Interviewer: The binder covers a patch of helices and loops on the probable DNA polymerase III subunit chi.

Target: MKFLIEDNIKFMQQFSIYHTSNELFLKAILRLIEKCYYSNFKSVILTTDVHQQEMLNKNLWTYSRKQFIPHGSKFDPQPAKQPIYITDELQNPNNASVLVIISPTDIAKILQVKEYIKVFKRIIIITDLLENLKELIIKINKFTGQENKIDCFTQNPIGTWNKIA

Starting 69-residue minibinder: MKIIIYNHGDLSDEEIKEIVKEAFKEMKGAKSLIYEVERGNDKIILFLRKVKEDGEEYYAINFTKEKLK

Structure prediction before any mutation:
Amino acid sequence: MKFLIEDNIKFMQQFSIYHTSNELFLKAILRLIEKCYYSNFKSVILTTDVHQQEMLNKNLWTYSRKQFIPHGSKFDPQPAKQPIYITDELQNPNNASVLVIISPTDIAKILQVKEYIKVFKRIIIITDLLENLKELIIKINKFTGQENKIDCFTQNPIGTWNKIA
Amino acid sequence: MKIIIYNHGDLSDEEIKEIVKEAFKEMKGAKSLIYEVERGNDKIILFLRKVKEDGEEYYAINFTKEKLK
Repeated sequence: MKFLIEDNIKFMQQFSIYHTSNELFLKAILRLIEKCYYSNFKSVILTTDVHQQEMLNKNLWTYSRKQFIPHGSKFDPQPAKQPIYITDELQNPNNASVLVIISPTDIAKILQVKEYIKVFKRIIIITDLLENLKELIIKINKFTGQENKIDCFTQNPIGTWNKIA
Repeated sequence: MKIIIYNHGDLSDEEIKEIVKEAFKEMKGAKSLIYEVERGNDKIILFLRKVKEDGEEYYAINFTKEKLK
């Protein structure tokens, strides 16, 4: 065990922003959730409301013909055992290390709840609004009080992700 | 009862059948269940959910295996 105590341990949060079009948005969200499931890290999927939860639940059952993506919400038992937990509340019932924030109306309100945000090692924001990208980066840096390494990706019309910062 | 099992483990068909049977006993009318069982140095996790799609109703089962270190 070398000298990890002072380095990035207190800044172990990784921020990623995925921008796509409105037309590709649902498919991009479902594919992101699939990657989270196969990563072996537990995830919380933070939605805008209950209707978005229901839409995701329905589409996750039809996503793959070889297997479904296991997930739960407040309507399911055993929240602590869920690999993917879908909610519209600031909670972490499955003790996840990954937070996925789906295009919220006001991302600043979420990021300002420091006691919630700090429990996650990875914070992923997926959005269909490109004009907000610079503002999001500024808000993330303000929240943490430092310049963060924030990975930003944009999806072209054929579905390919390109890194833009 | 219609059951679809997405088997990705190296468990025998007999072991899978026994684990699934126990999981259904624990389900007790719920729409979904996560059932865990330990086998030697492995933990087997079953995800069970009742699915209603296109007028059909069935139970979908996915499982994974974790090594107990």

How do they meet?

Designer: The binder's strands lie across the target's aromatic W61 and F68, prolines P70 and P83, and charged D76 and K81. All structures and outcomes here are model predictions, so experiments might disagree.

Interviewer: Would the binder swaps Y6->Q + H8->R + L33->W hurt its grip?

Designer: No, predicted binding improves, and this becomes the template, the best design so far. Q6 keeps tyrosine's packing and adds hydrogen bonds to the target backbone at R65 and F68. The broad W33 ring rests on the target's P77 and Q78, where leucine only grazed Q78. R8 makes no steady contact, and some contacts disappear elsewhere. No swap can be credited individually.

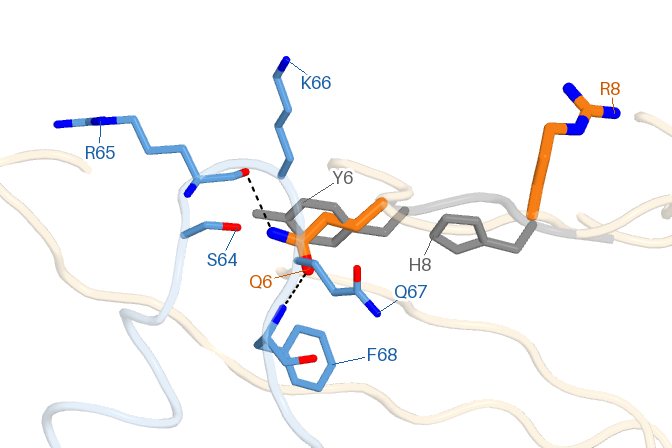
Y6->Q and H8->R beside target residues S64 to F68, with old side chains gray, new ones orange and the target blue. In every panel, a dashed line is a polar contact in that particular model; the text follows the consensus of the predictions, so the two can differ.

Interviewer: Does Q6->G + E53->F gain or lose affinity against that template?

Designer: Neither, by prediction, so the template stays. Glycine gives up Q6's hydrogen bonds and most of its packing, while F53 settles against the target's T62. The changes may offset each other, or both may matter little.

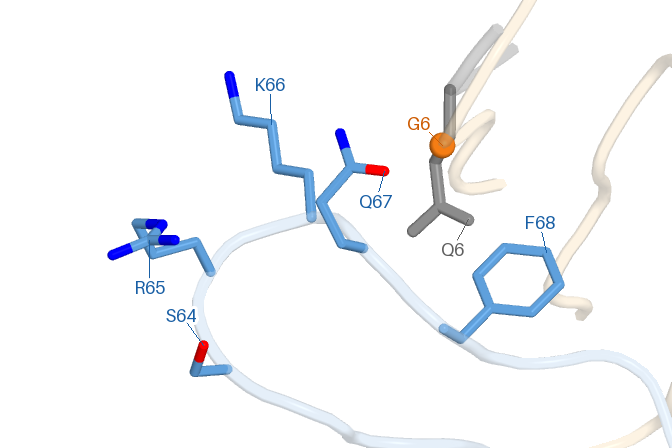
Q6->G beside target residues S64 to F68.

Interviewer: With S32->G + F47->L, should we expect improvement?

Designer: No, expect a steep decline, with no reliable bound structure. In the template, F47 covers the target's F68, P70 and P83, while S32 only brushes D76 and P77. Leucine may fill that hydrophobic patch poorly, or glycine may loosen the second strand.

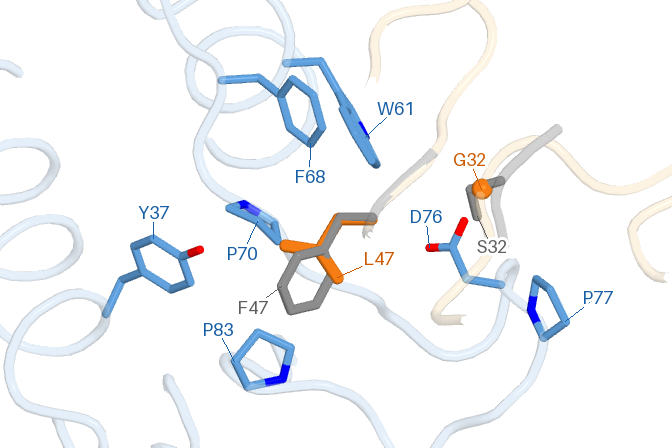
F47->L and S32->G, laid onto the earlier pose, near target W61, F68, P70, D76 and P83.

Interviewer: Is R49->D + N62->Q a weaker or stronger partner?

Designer: Much weaker, the model suggests. On the third strand, D49 still touches the target's W61 but loses F68 and brings a negative charge close to D76. Q62 gains hydrogen bonds to the target's Y37 and F68 backbone, so charge repulsion is the likelier culprit.

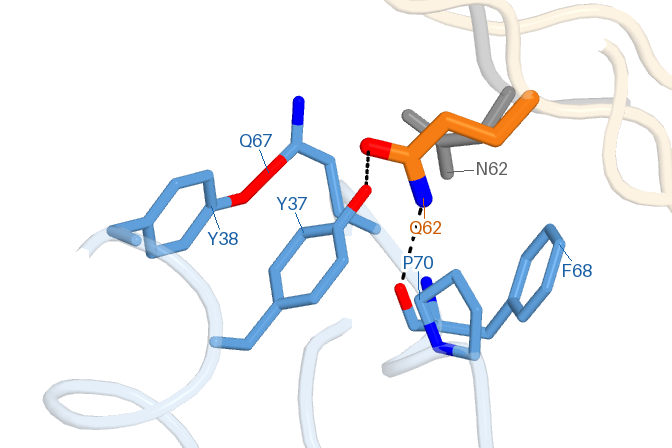
N62->Q near target Y37, F68 and P70.

Interviewer: Does F24->L hurt or help?

Designer: Neither, as modelled. This position in the binder's helix makes no steady target contact with either side chain.

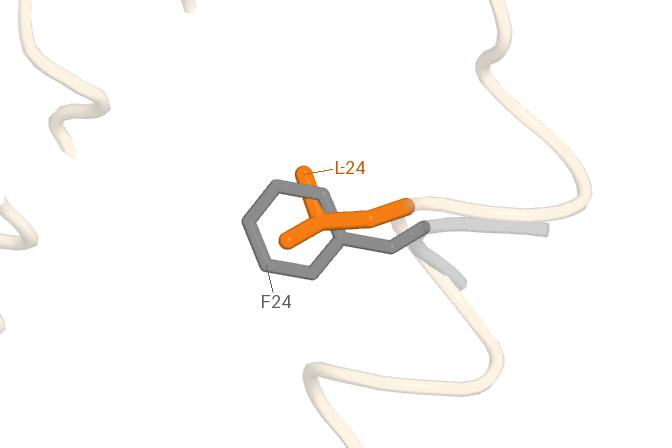
F24->L, with no target residue close enough to draw.

Interviewer: Would R49->F + D54->N weaken the grip?

Designer: Yes, predicted binding falls. F49 contacts the target's W61 and F68 as arginine did, and loop position 54 stays off the interface. Elsewhere, contacts are both gained and lost. A ring may be unable to replace arginine's positive charge near the target's D76, though D54->N could contribute.

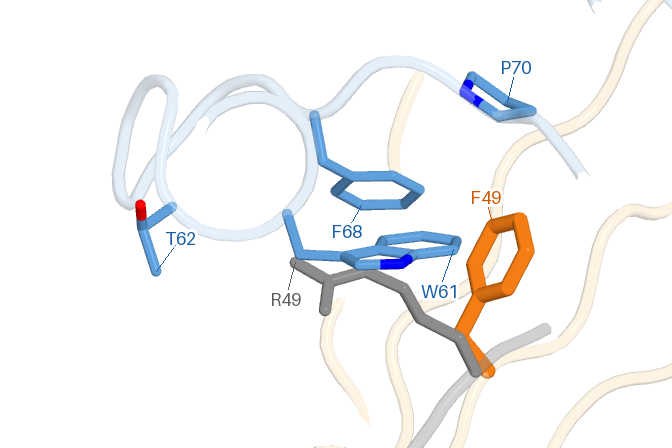
R49->F near target W61, T62, F68 and P70.

Interviewer: Does N62->Q alone gain or lose affinity?

Designer: It gains predicted affinity and joins the template. Asparagine on the fourth strand only leaned on the target's F68. Glutamine, one carbon longer, also reaches Q67 and hydrogen-bonds to the F68 backbone, although the binder's Q6 loses its own bond there. This further implicates R49->D in the earlier drop.

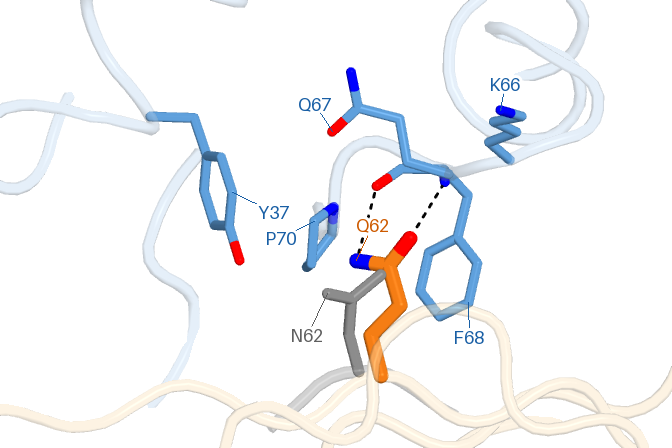
N62->Q near target Y37, Q67, F68 and P70.

Interviewer: Should we expect Q6->L + R49->I to improve the binder?

Designer: No, expect a decline. L6 packs along the target's K66 to F68 but cannot hydrogen-bond to the R65 backbone. I49 keeps touching the target's W61 but loses arginine's backbone bond there and its F68 contact. Since glycine at 6 was tolerated in another pair, I suspect position 49 more.

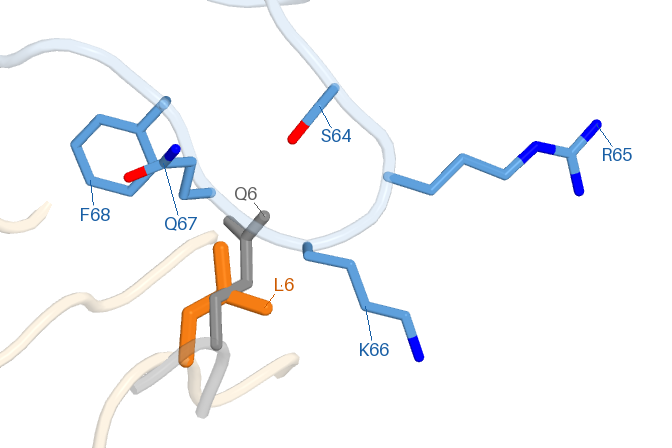
Q6->L beside target residues S64 to F68.

Interviewer: Is F24->L + L46->V weaker or stronger?

Designer: Stronger in the prediction, and both enter the template. Neither position steadily touches the target, and the binder's Q6 loses its bond to the target's R65, so contacts don't explain the gain. F24->L alone was neutral earlier, which suggests L46->V or the combination, perhaps through the binder's internal packing.

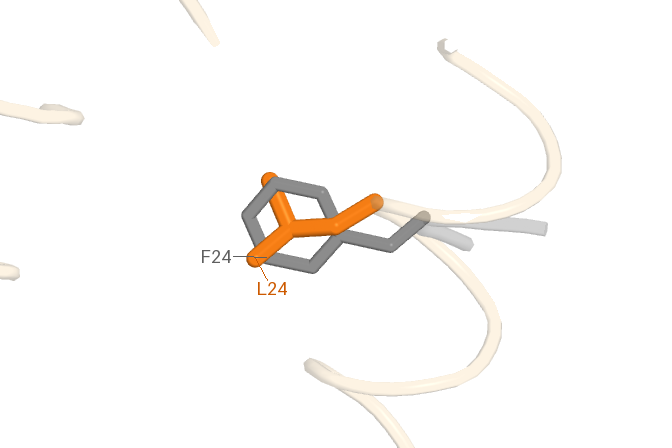
F24->L, with no target residue within drawing range.

Interviewer: Does E53->D hurt or help?

Designer: Neither, computationally. The side chain shortens, keeps its charge and still has no steady partner on the target.

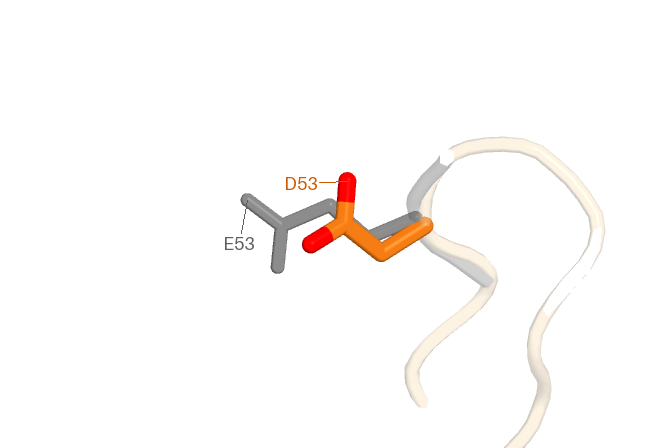
E53->D, with no target residue near enough to show.

Interviewer: Would F47->Y hurt the grip?

Designer: No, predicted binding holds steady, and the template keeps F47. Tyrosine covers the same target residues, F68, P70 and P83, so the ring seems to suffice, with no evident benefit from the hydroxyl. The binder's R49 loses its backbone bond to the target's W61 at no apparent cost.

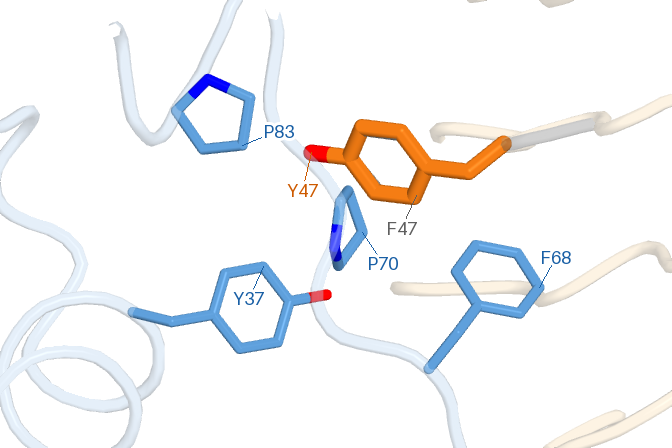
F47->Y near target Y37, F68, P70 and P83.

Interviewer: Does G9->A + E53->D gain or lose affinity?

Designer: It gains, by prediction, and becomes the template. A9 makes no steady contact, and D53 just grazes the target's T62. However, the binder's R8 now hydrogen-bonds to the target's Y37 and packs against Y38, and R49 forms a salt bridge with D76, while a few other contacts lapse. E53->D alone was neutral, so alanine may be stiffening the loop that carries R8, on its own or helped by D53.

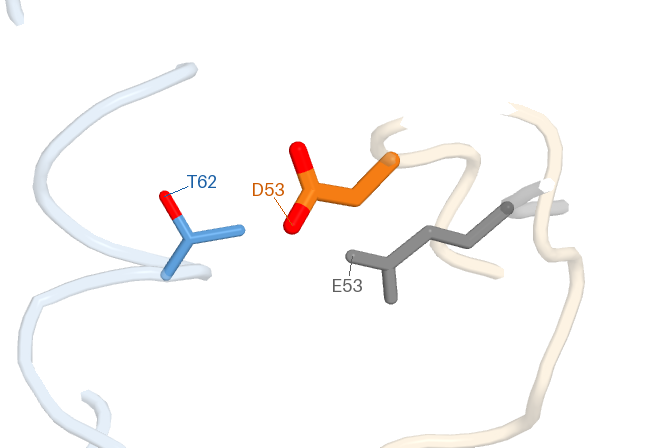
E53->D near target T62.

Interviewer: Should we expect improvement from G29->K + T64->V?

Designer: No, expect a large loss, and the model finds no convincing way to bind. G29 has no steady target contact and T64 only skims the target's Y37, so the old contacts explain little. The loop at 29 may need glycine's flexibility, but I can't separate the swaps.

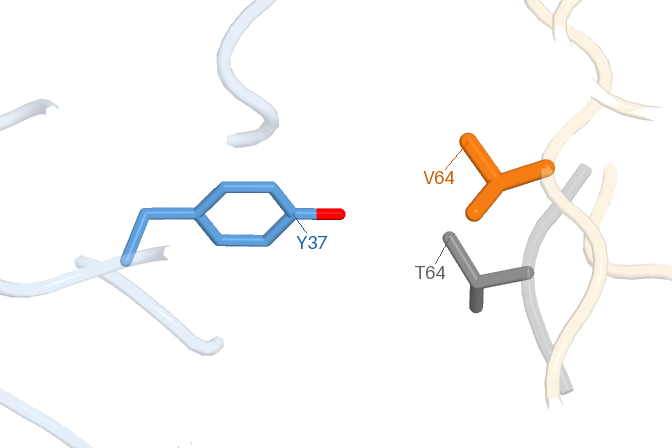
T64->V near target Y37.

Interviewer: Is K52->E a weaker or stronger partner?

Designer: Apparently neither, in the model, so it isn't kept. The charge reverses, but neither residue steadily contacts the target.

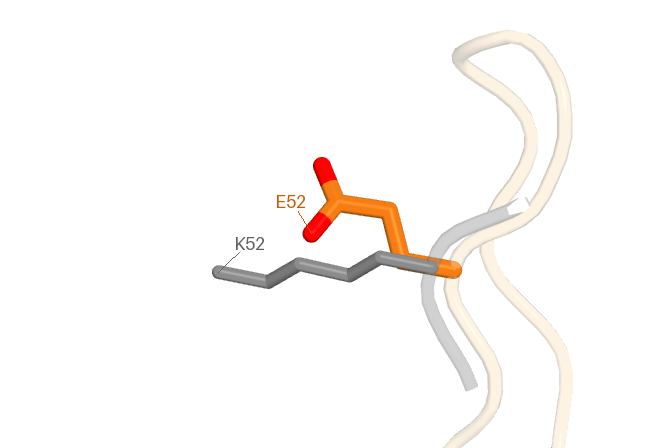
K52->E, with no target residue close enough to draw.

Interviewer: Does S32->F + R49->L + Q62->L hurt or help?

Designer: It hurts predicted binding badly. F32 and L49 pack against the target's W61, but serine's hydrogen bond and arginine's salt bridge to D76 are gone. L62 still touches the target's F68 and P70 but loses glutamine's bonds to Y37 and the F68 backbone. The binder's R8 also moves its hydrogen bond from Y37 to Y38. Greasy contacts apparently cannot replace this polar network, though each swap's share is unknown.

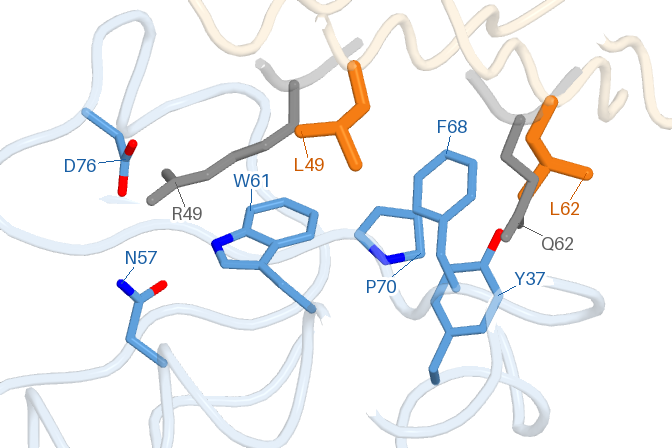
Q62->L and R49->L near target Y37, W61, F68, P70 and D76.

Interviewer: Would D13->E + L48->I hurt the grip?

Designer: No, it should hold steady by prediction, and the template is unchanged. Both swaps, in the helix and third strand, are conservative and make no steady target contact.

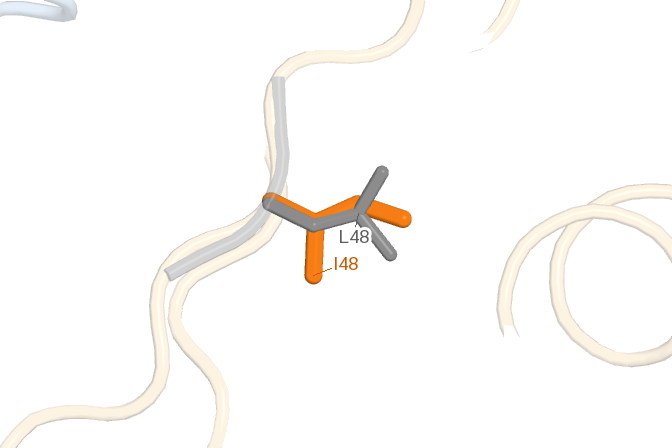
L48->I, with no target residue near enough to show.

Interviewer: Which design comes out best overall?

Designer: The one carrying Y6->Q + H8->R + G9->A + F24->L + L33->W + L46->V + E53->D + N62->Q. It is predicted to bind far better than the start, with a confidently modelled interface.

Final sequence: MKIIIQNRADLSDEEIKEIVKEALKEMKGAKSWIYEVERGNDKIIVFLRKVKDDGEEYYAIQFTKEKLK

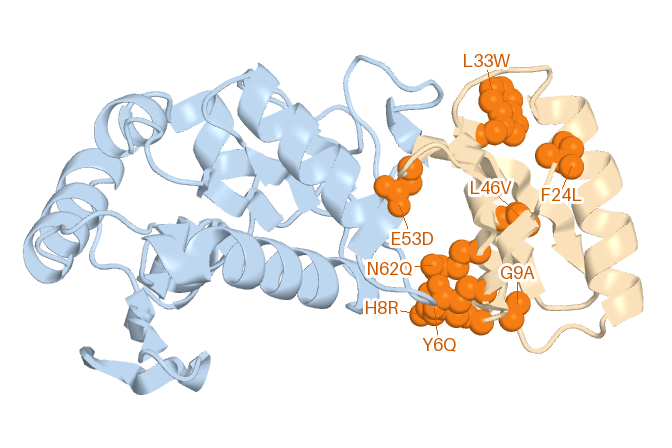
The final complex, with the target pale blue, the binder pale orange and side chains that differ from the start as orange spheres.

Interviewer: What does this target want from a binder?

Designer: The predictions favor hydrophobic packing with well-placed polar partners. Keep an aromatic ring at binder position 47, phenylalanine or tyrosine, over the target's P70 and P83. Arginine at 49 suits both the target's W61 ring and acidic D76, which the binder's S32 also hydrogen-bonds. Glutamine at 62 reaches the target's Y37 and F68 backbone, and has the clearest support as a single swap.

Around these, the binder's R8 meets the target's Y37 and Y38, W33 covers P77 and Q78, and A60 nestles against W61 and F68. The binder's I34 packs on K81 and Q82 and makes a backbone bond to Q78, while E36 pairs with K81.

The predictions argue against negative charge near the target's D76 and against trading the polar contacts for hydrophobic ones. Every round that replaces R49 fares worse, though always alongside other swaps. Be wary too of S32->G + F47->L and G29->K + T64->V, since each pair leaves the model without a dependable complex.